The starting design is a nanobody (VHH) that sits against a mostly helical face of its target, a RelE/ParE family toxin of a type II toxin-antitoxin system from an unclassified Bifidobacterium. Every structure and binding outcome here is predicted by computation rather than measured.

Target: MKAKNRSGSYKVEILPSALRDVEQIVTYIAKSLENRSAALRYADNFYTTFEDLAQLPYSRPLYGAPGTLIHEYRRESVGNYEIFYWIEEAPRQVTVARVIYARRDISKQLK

Starting nanobody: QVQLVESGGGLVQPGRSLRLSCAASGYLFSLMYMAWYRQAPGKQRELVASILIPFLTNYADSVKGRFTISRDNGKNTVYLQMNSLKPEDTAVYYCNVPRKNYWGQGTQVTVSS

Structure prediction before any mutation:
Amino acid sequence: MKAKNRSGSYKVEILPSALRDVEQIVTYIAKSLENRSAALRYADNFYTTFEDLAQLPYSRPLYGAPGTLIHEYRRESVGNYEIFYWIEEAPRQVTVARVIYARRDISKQLK
Amino acid sequence: QVQLVESGGGLVQPGRSLRLSCAASGYLFSLMYMAWYRQAPGKQRELVASILIPFLTNYADSVKGRFTISRDNGKNTVYLQMNSLKPEDTAVYYCNVPRKNYWGQGTQVTVSS
């Protein structure tokens, strides 16, 4: 397996599941941890990271063994959370599927 | 590139309500922090309300309890529900994306008897 560092503008699609993940994370930090400033910083960091994926999506490590998941997932970290996405080169599209707390059993959260 | 178009302004009597809309176009709208500002003649623009998600909103003290900001990501639209309007709410209201420092053209709200 060879990592590719293809640059250029990719279209980034955020699946409803990933949007719910981000909303739940930001809500948890803002409400349950009572830390609105950290919630805003995380939201901004997620947004920035999604923008960065549009430019260099192949620069992040693969997740999982080849053929064990429906998609060839890559992962990127934002604080204690991991962003899981895959790339479709023909349409030049990045699809963000989930954003998961890094200490969870990630294999049970992905297809 | 984000483009913002405000609508819903008008002339209303004190105590009445208006709902402003901001139609946004652009990449990753659902994750953008959105804001409403207003500017009365001869005054500086001031923040009215802002929203990232329903549980992460902020309001100016002068409008708290009377105005509600909301968003519909399916329609790429941000709303400002303005209840119990007062003459001092008279201003041009602007939709804004603070991260990009992009502004719409504004919509006039006039509260007068």

Numbering is sequential along each chain, with no antibody scheme applied. In the binder's CDR1, Y27, L28, S30, L31 and M32 cover a hydrophobic patch made of target V12, I14, L19, V22, Y47 and F50, while binder Y33 leans on target L40. CDR2 lies across the target's helical residues V26, T27, K31, R36, A39, L40 and A43. From CDR3, R99 and K100 form salt bridges with target D44 and E51 respectively.

Each mutant is made from and compared with the template, the best design so far.

## Mutant 1

M32L+P54L+N58D is expected to be a stronger binder than the start and becomes the template. Binder L32 rests on target Y47 as the methionine did, L54 newly grazes target E23, and D58 stays at the fringe of target R36. Binder L52 and L56 gain contact with target V26, as L56 leaves target R36 and L40. This repacking of CDR2 may be the benefit, but no single swap can be credited.

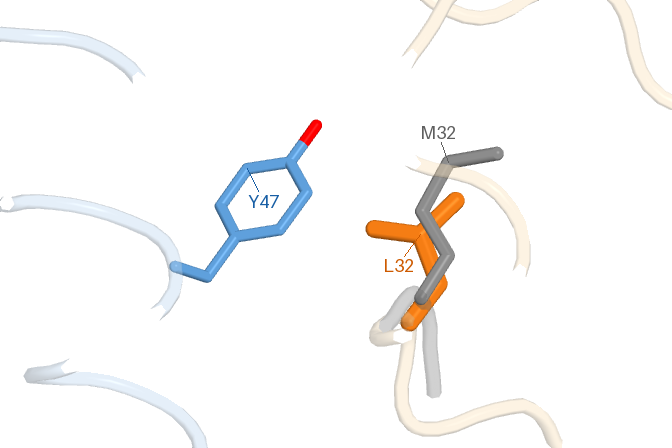
M32L beside target Y47, with the old side chain gray, the new one orange and the target blue. Each close-up shows one of several predicted models, with close polar atoms joined by dashes; the text follows the consensus of the predictions, so the two can differ.

## Mutant 2

With F55N+D58L, the nanobody is expected to be a weaker binder, so the template stands. Binder position 55 has no stable contact as either residue, and L58 gives up a marginal one with target R36. The contacts explain little, though removing a negative charge near that arginine may cost something.

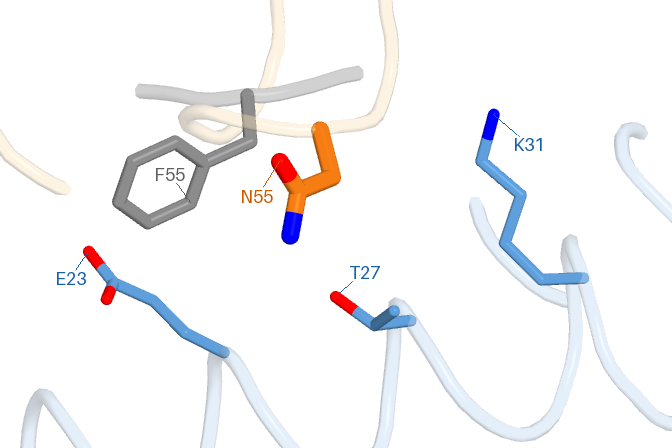
F55N with target E23, T27 and K31.

## Mutant 3

S50E+L54K is expected to bind about as well as the template and is not kept. Binder E50 makes a salt bridge to target R36 where serine had no lasting contact, while K54 only grazes target E23, as leucine did. A new salt bridge does not guarantee a net gain, perhaps because charged groups must shed water to pair.

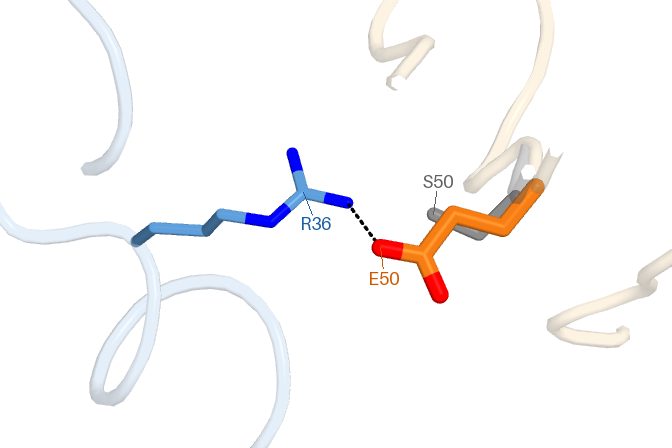
S50E with target R36.

## Mutant 4

A weaker binder is expected from Y27N+S50I+L54F, which is set aside. Binder position 27 remains peripheral, I50 finds no partner, and F54 settles against target E23. CDR1 gains some packing, but binder L52 and L56 both come off target V26, a loss that may outweigh the gains.

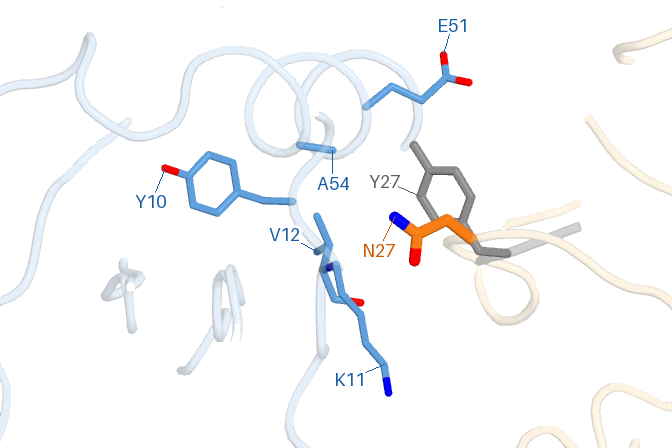
Y27N with target Y10, K11, V12, E51 and A54.

## Mutant 5

L32W+L56W is expected to be a weaker binder, leaving the template unchanged. Binder W32 adds a hydrogen bond to target Y47, and D58 pairs with target R36. However, W56 trades target V26 for R36, and binder L52 loses V26 too. The bulky rings may keep CDR2 from seating closely.

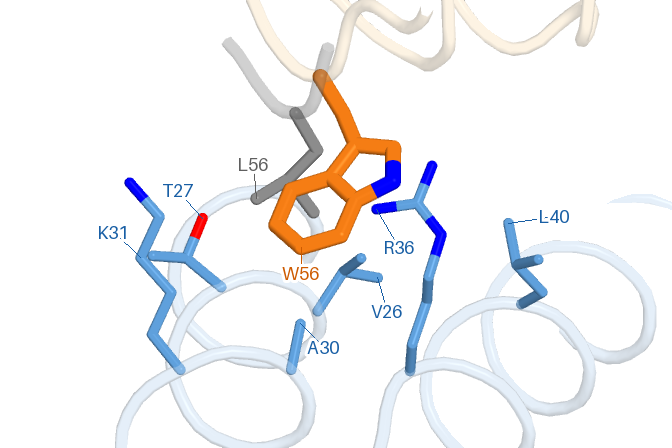
L56W with target V26, T27, A30, K31, R36 and L40.

## Mutant 6

The pair L52G+L56W is expected to give a weaker binder and is dropped. Glycine removes the side chain with which binder L52 covered target V26, L40 and A43. W56 spreads over part of that surface, but apparently cannot substitute for it. Binder R99 also loses its hydrogen bond to target T48.

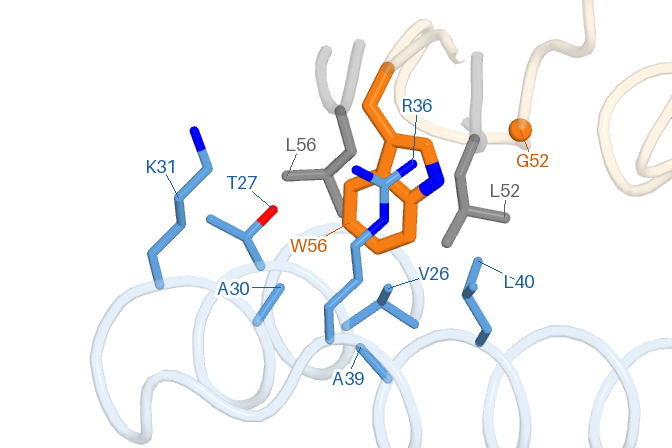
L56W and L52G with target V26, A30, R36, A39, L40 and their neighbors.

## Mutant 7

For Y27R+Y33W, expected binding is essentially unchanged, and the template stays. Binder R27 replaces glancing contacts with a hydrogen bond to the backbone of target Y10, and W33 leans on target L40 as tyrosine did. The hydrogen bond from binder R99 to target T48 disappears, so gains and losses may cancel.

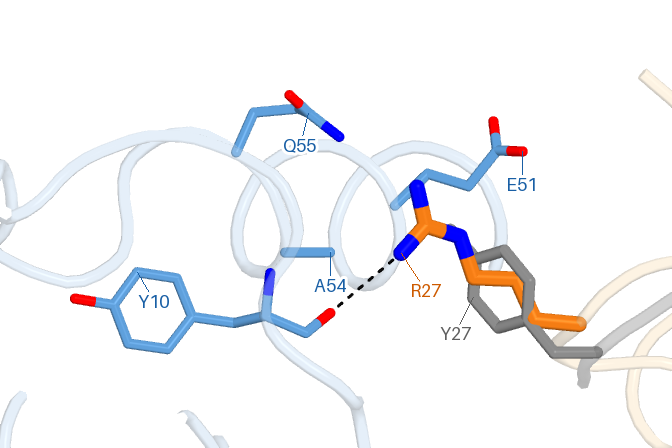
Y27R with target Y10, E51, A54 and Q55.

## Mutant 8

F55S+K100D is expected to be a stronger binder and takes over as the template. Binder S55 skims target T27 and K31, replacing a phenylalanine that had no firm partner. D100 gives up the lysine's salt bridge to target E51, but binder R99 pairs with E51 in this design. Binder L31 also gains target I14 and Y47, and L54 closes on target E23. Better packing nearby may explain the gain, though the effects of the swaps cannot be separated.

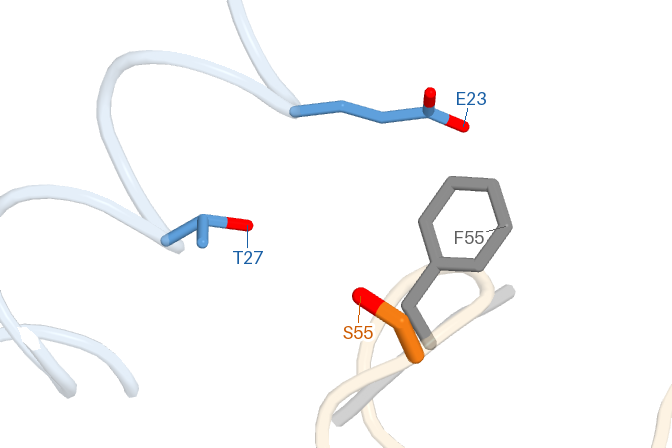
F55S with target E23 and T27.

## Mutant 9

Y27L+L31Y+L52H is expected to be a far weaker binder and is discarded. The complex cannot be modelled reliably, so its contacts are unknown. In the template, binder Y27 touches target V12 and Y47, L31 fits against target I14, Y47 and F50, and L52 against target V26, L40 and A43. Larger, more polar rings plausibly suit those leucine sites poorly.

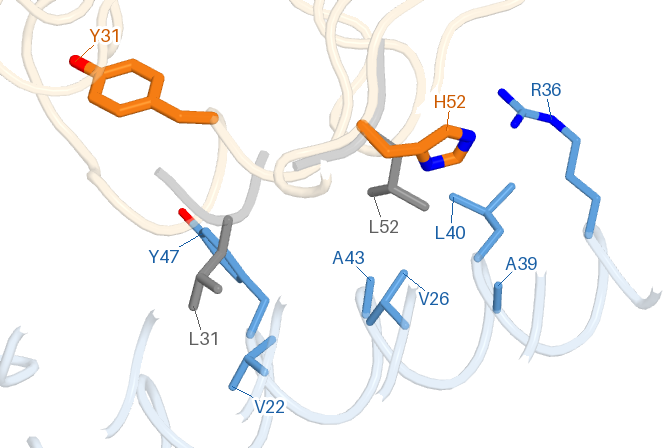
L31Y and L52H laid onto the earlier design's pose, with target V22, V26, R36, A39, L40, A43 and Y47.

## Mutant 10

The swaps L31I+L32W+L56E are expected to make a weaker binder and are not carried forward. Binder I31 loses target I14, while W32 stays on target Y47. E56 forms salt bridges with target K31 and R36 but lets go of V26. The added charge pairs seem not to repay the lost hydrophobic contact.

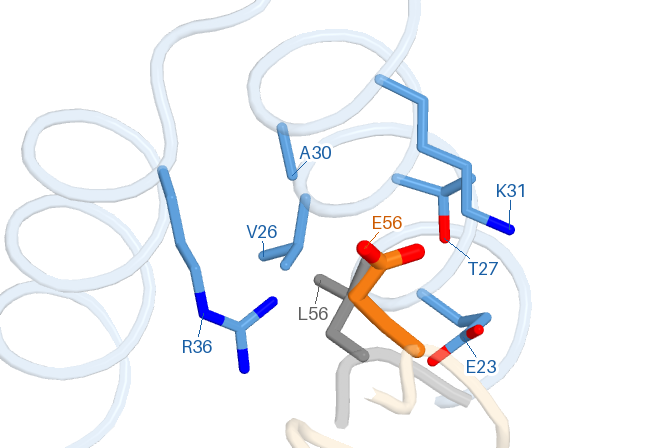
L56E with target E23, V26, T27, A30, K31 and R36.

## Mutant 11

A far weaker binder is expected from L52G+R99L, so the template holds. No dependable binding arrangement emerges. The swaps remove both the hydrophobic side chain of binder L52 and the arginine that paired with target D44 and E51, hydrogen-bonded to T48 and lay against Y47. Both losses probably matter, but their shares are unknown.

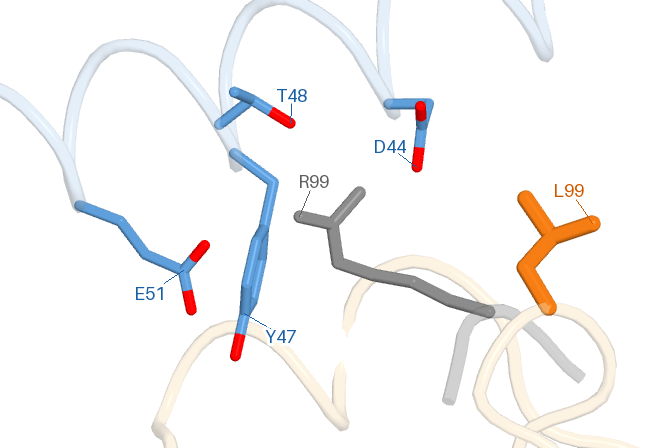
R99L laid onto the earlier design's pose, with target D44, Y47, T48 and E51.

## Mutant 12

On its own, L52W is expected to give a weaker binder and is not kept. The tryptophan retains target L40 and reaches R36, but abandons V26 and A43. Binder L56 also loses target V26. The site appears too tight for this ring, and a new salt bridge from binder D58 to target R36 does not compensate.

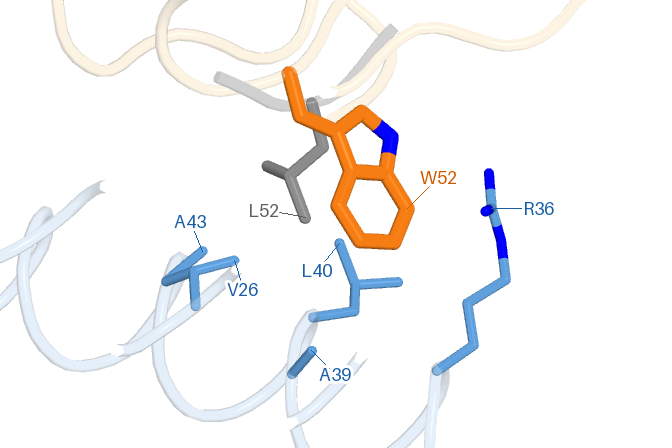
L52W with target V26, R36, A39, L40 and A43.

## Mutant 13

Y27L is expected to be neither a stronger nor a weaker binder, and the template keeps its tyrosine. That residue lay against target V12 and made hydrogen bonds to the V12 backbone and to target Y47, whereas leucine merely brushes Y47. These edge contacts seem to contribute little, which points to L31Y, L52H or both as the trouble in mutant 9.

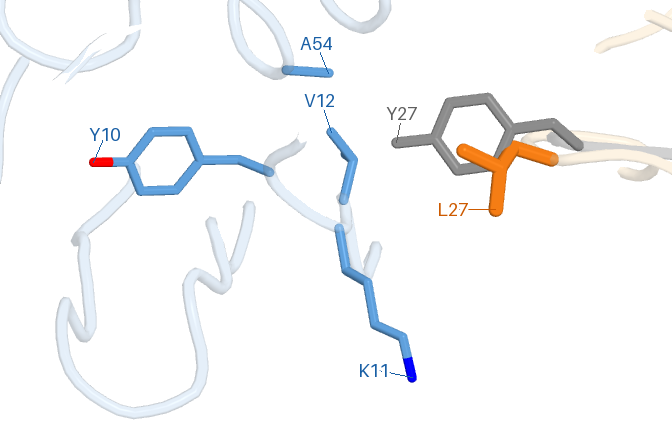
Y27L with target Y10, K11, V12 and A54.

## Mutant 14

I53L is expected to be a stronger binder and becomes the template. Leucine keeps the contacts with target E23 and V26 and adds V22. Its volume matches that of isoleucine, but it branches farther from the backbone, which probably lets it fit this helix surface better.

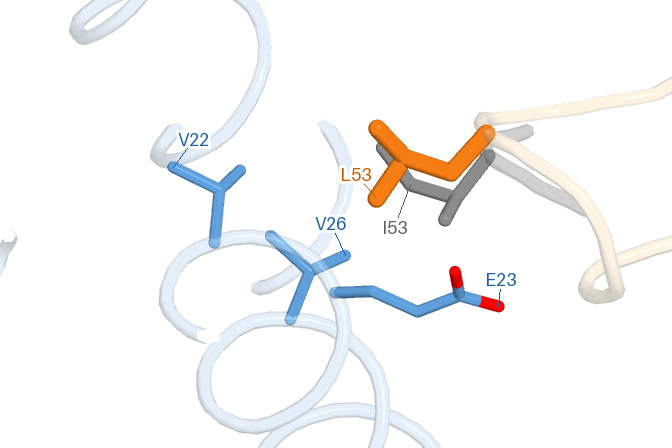
I53L with target V22, E23 and V26.

## Mutant 15

With L53V+L56D, the design is expected to be a weaker binder, and both swaps are dropped. The shorter binder V53 no longer reaches target V22. D56 exchanges packing against target V26, A30 and K31 for a salt bridge to R36. As in mutant 10, charge pairing looks like a poor substitute for nonpolar contact here.

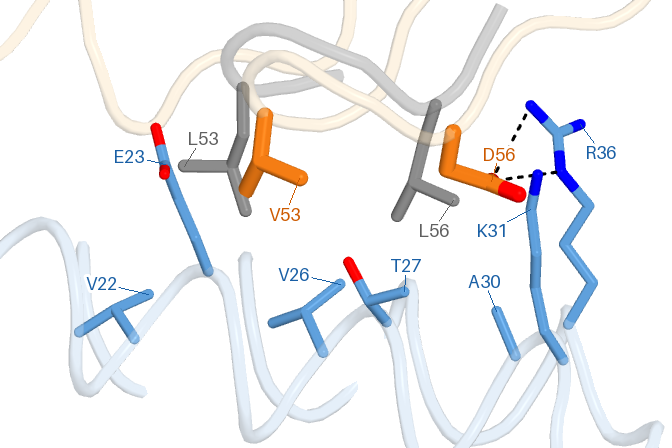
L56D and L53V with target V22, E23, V26, T27, A30, K31 and R36.

## Mutant 16

A stronger binder is expected from L28I+L54S, which is adopted as the template. Binder I28 keeps the leucine's contacts with target V12, I14, Y47, F50 and E51, and its backbone hydrogen-bonds to Y47. S54 offers target E23 a hydrogen bond in place of nonpolar packing, a natural match for a carboxylate. Binder L31 also gains target V22, and R99 bonds to the backbone of target D44. Either swap, or both, could be responsible.

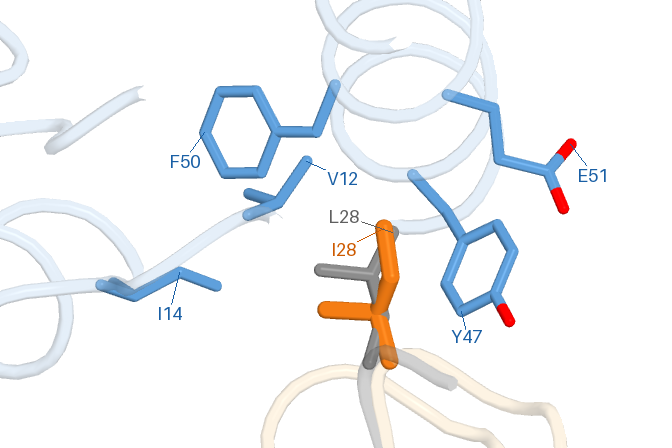
L28I with target V12, I14, Y47, F50 and E51.

## Mutant 17

L31Y+Y33H+S50P is expected to be a far weaker binder and is rejected. Binder L31 nestled among target I14, V22, Y47 and F50, but Y31 rests only on L19. H33 keeps target L40, and P50 grazes target R36. Binder I28 also loses target F50, and S30 loses target L19. A tyrosine too large for the leucine's site is a likely cause, although proline may also distort the start of CDR2.

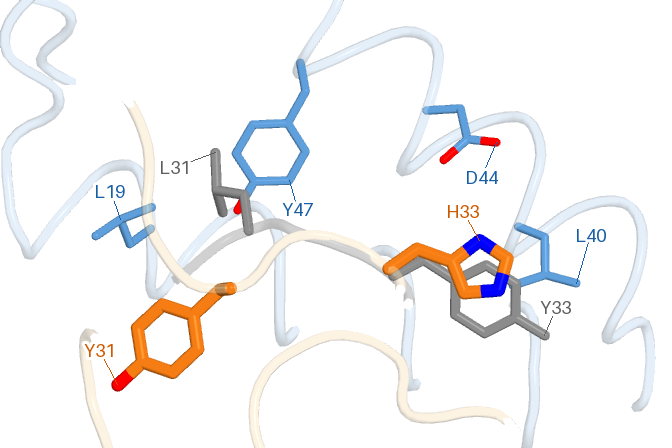
L31Y and Y33H, with the old binder laid onto the new pose, beside target L19, L40, D44 and Y47.

## What the target wants

The best design is mutant 16, which differs from the start by L28I+M32L+I53L+P54S+F55S+N58D+K100D. It is expected to be a far stronger binder than the starting nanobody, and its interface is predicted with confidence.

Final nanobody: QVQLVESGGGLVQPGRSLRLSCAASGYIFSLLYMAWYRQAPGKQRELVASILLSSLTDYADSVKGRFTISRDNGKNTVYLQMNSLKPEDTAVYYCNVPRDNYWGQGTQVTVSS

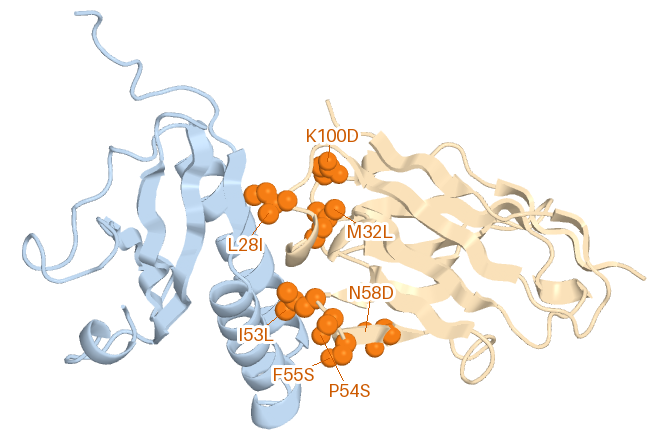
The final complex, with the target pale blue, the binder pale orange and the side chains that differ from the start as orange spheres.

The predictions favor medium-sized aliphatic side chains over the target's hydrophobic surface. In CDR1, I28, L31 and L32 cover the patch around target I14, Y47 and F50, with an aromatic residue at binder position 33 against target L40. In CDR2, L52 covers target L40 and A43, L53 reaches V22 and V26, and L56 lies on V26, A30 and K31. The preferences for leucine over tryptophan at binder position 52 and over isoleucine at 53 are the best supported, since each rests on a single swap.

Around this core, the favored designs keep binder R99 to engage target D44, Y47, T48 and E51. Serine is accommodated at binder positions 54 and 55, position 27 tolerates some variety, and the salt bridge from binder K100 appears dispensable.

The predictions disfavor designs with tyrosine at binder position 31, glycine or a ring at 52, tryptophan at 32 or 56, an acid at 56, or leucine at 99, though most of these appear only alongside other swaps. They also consistently favor keeping hydrophobic contact with target V26 over trading it for a salt bridge to target R36.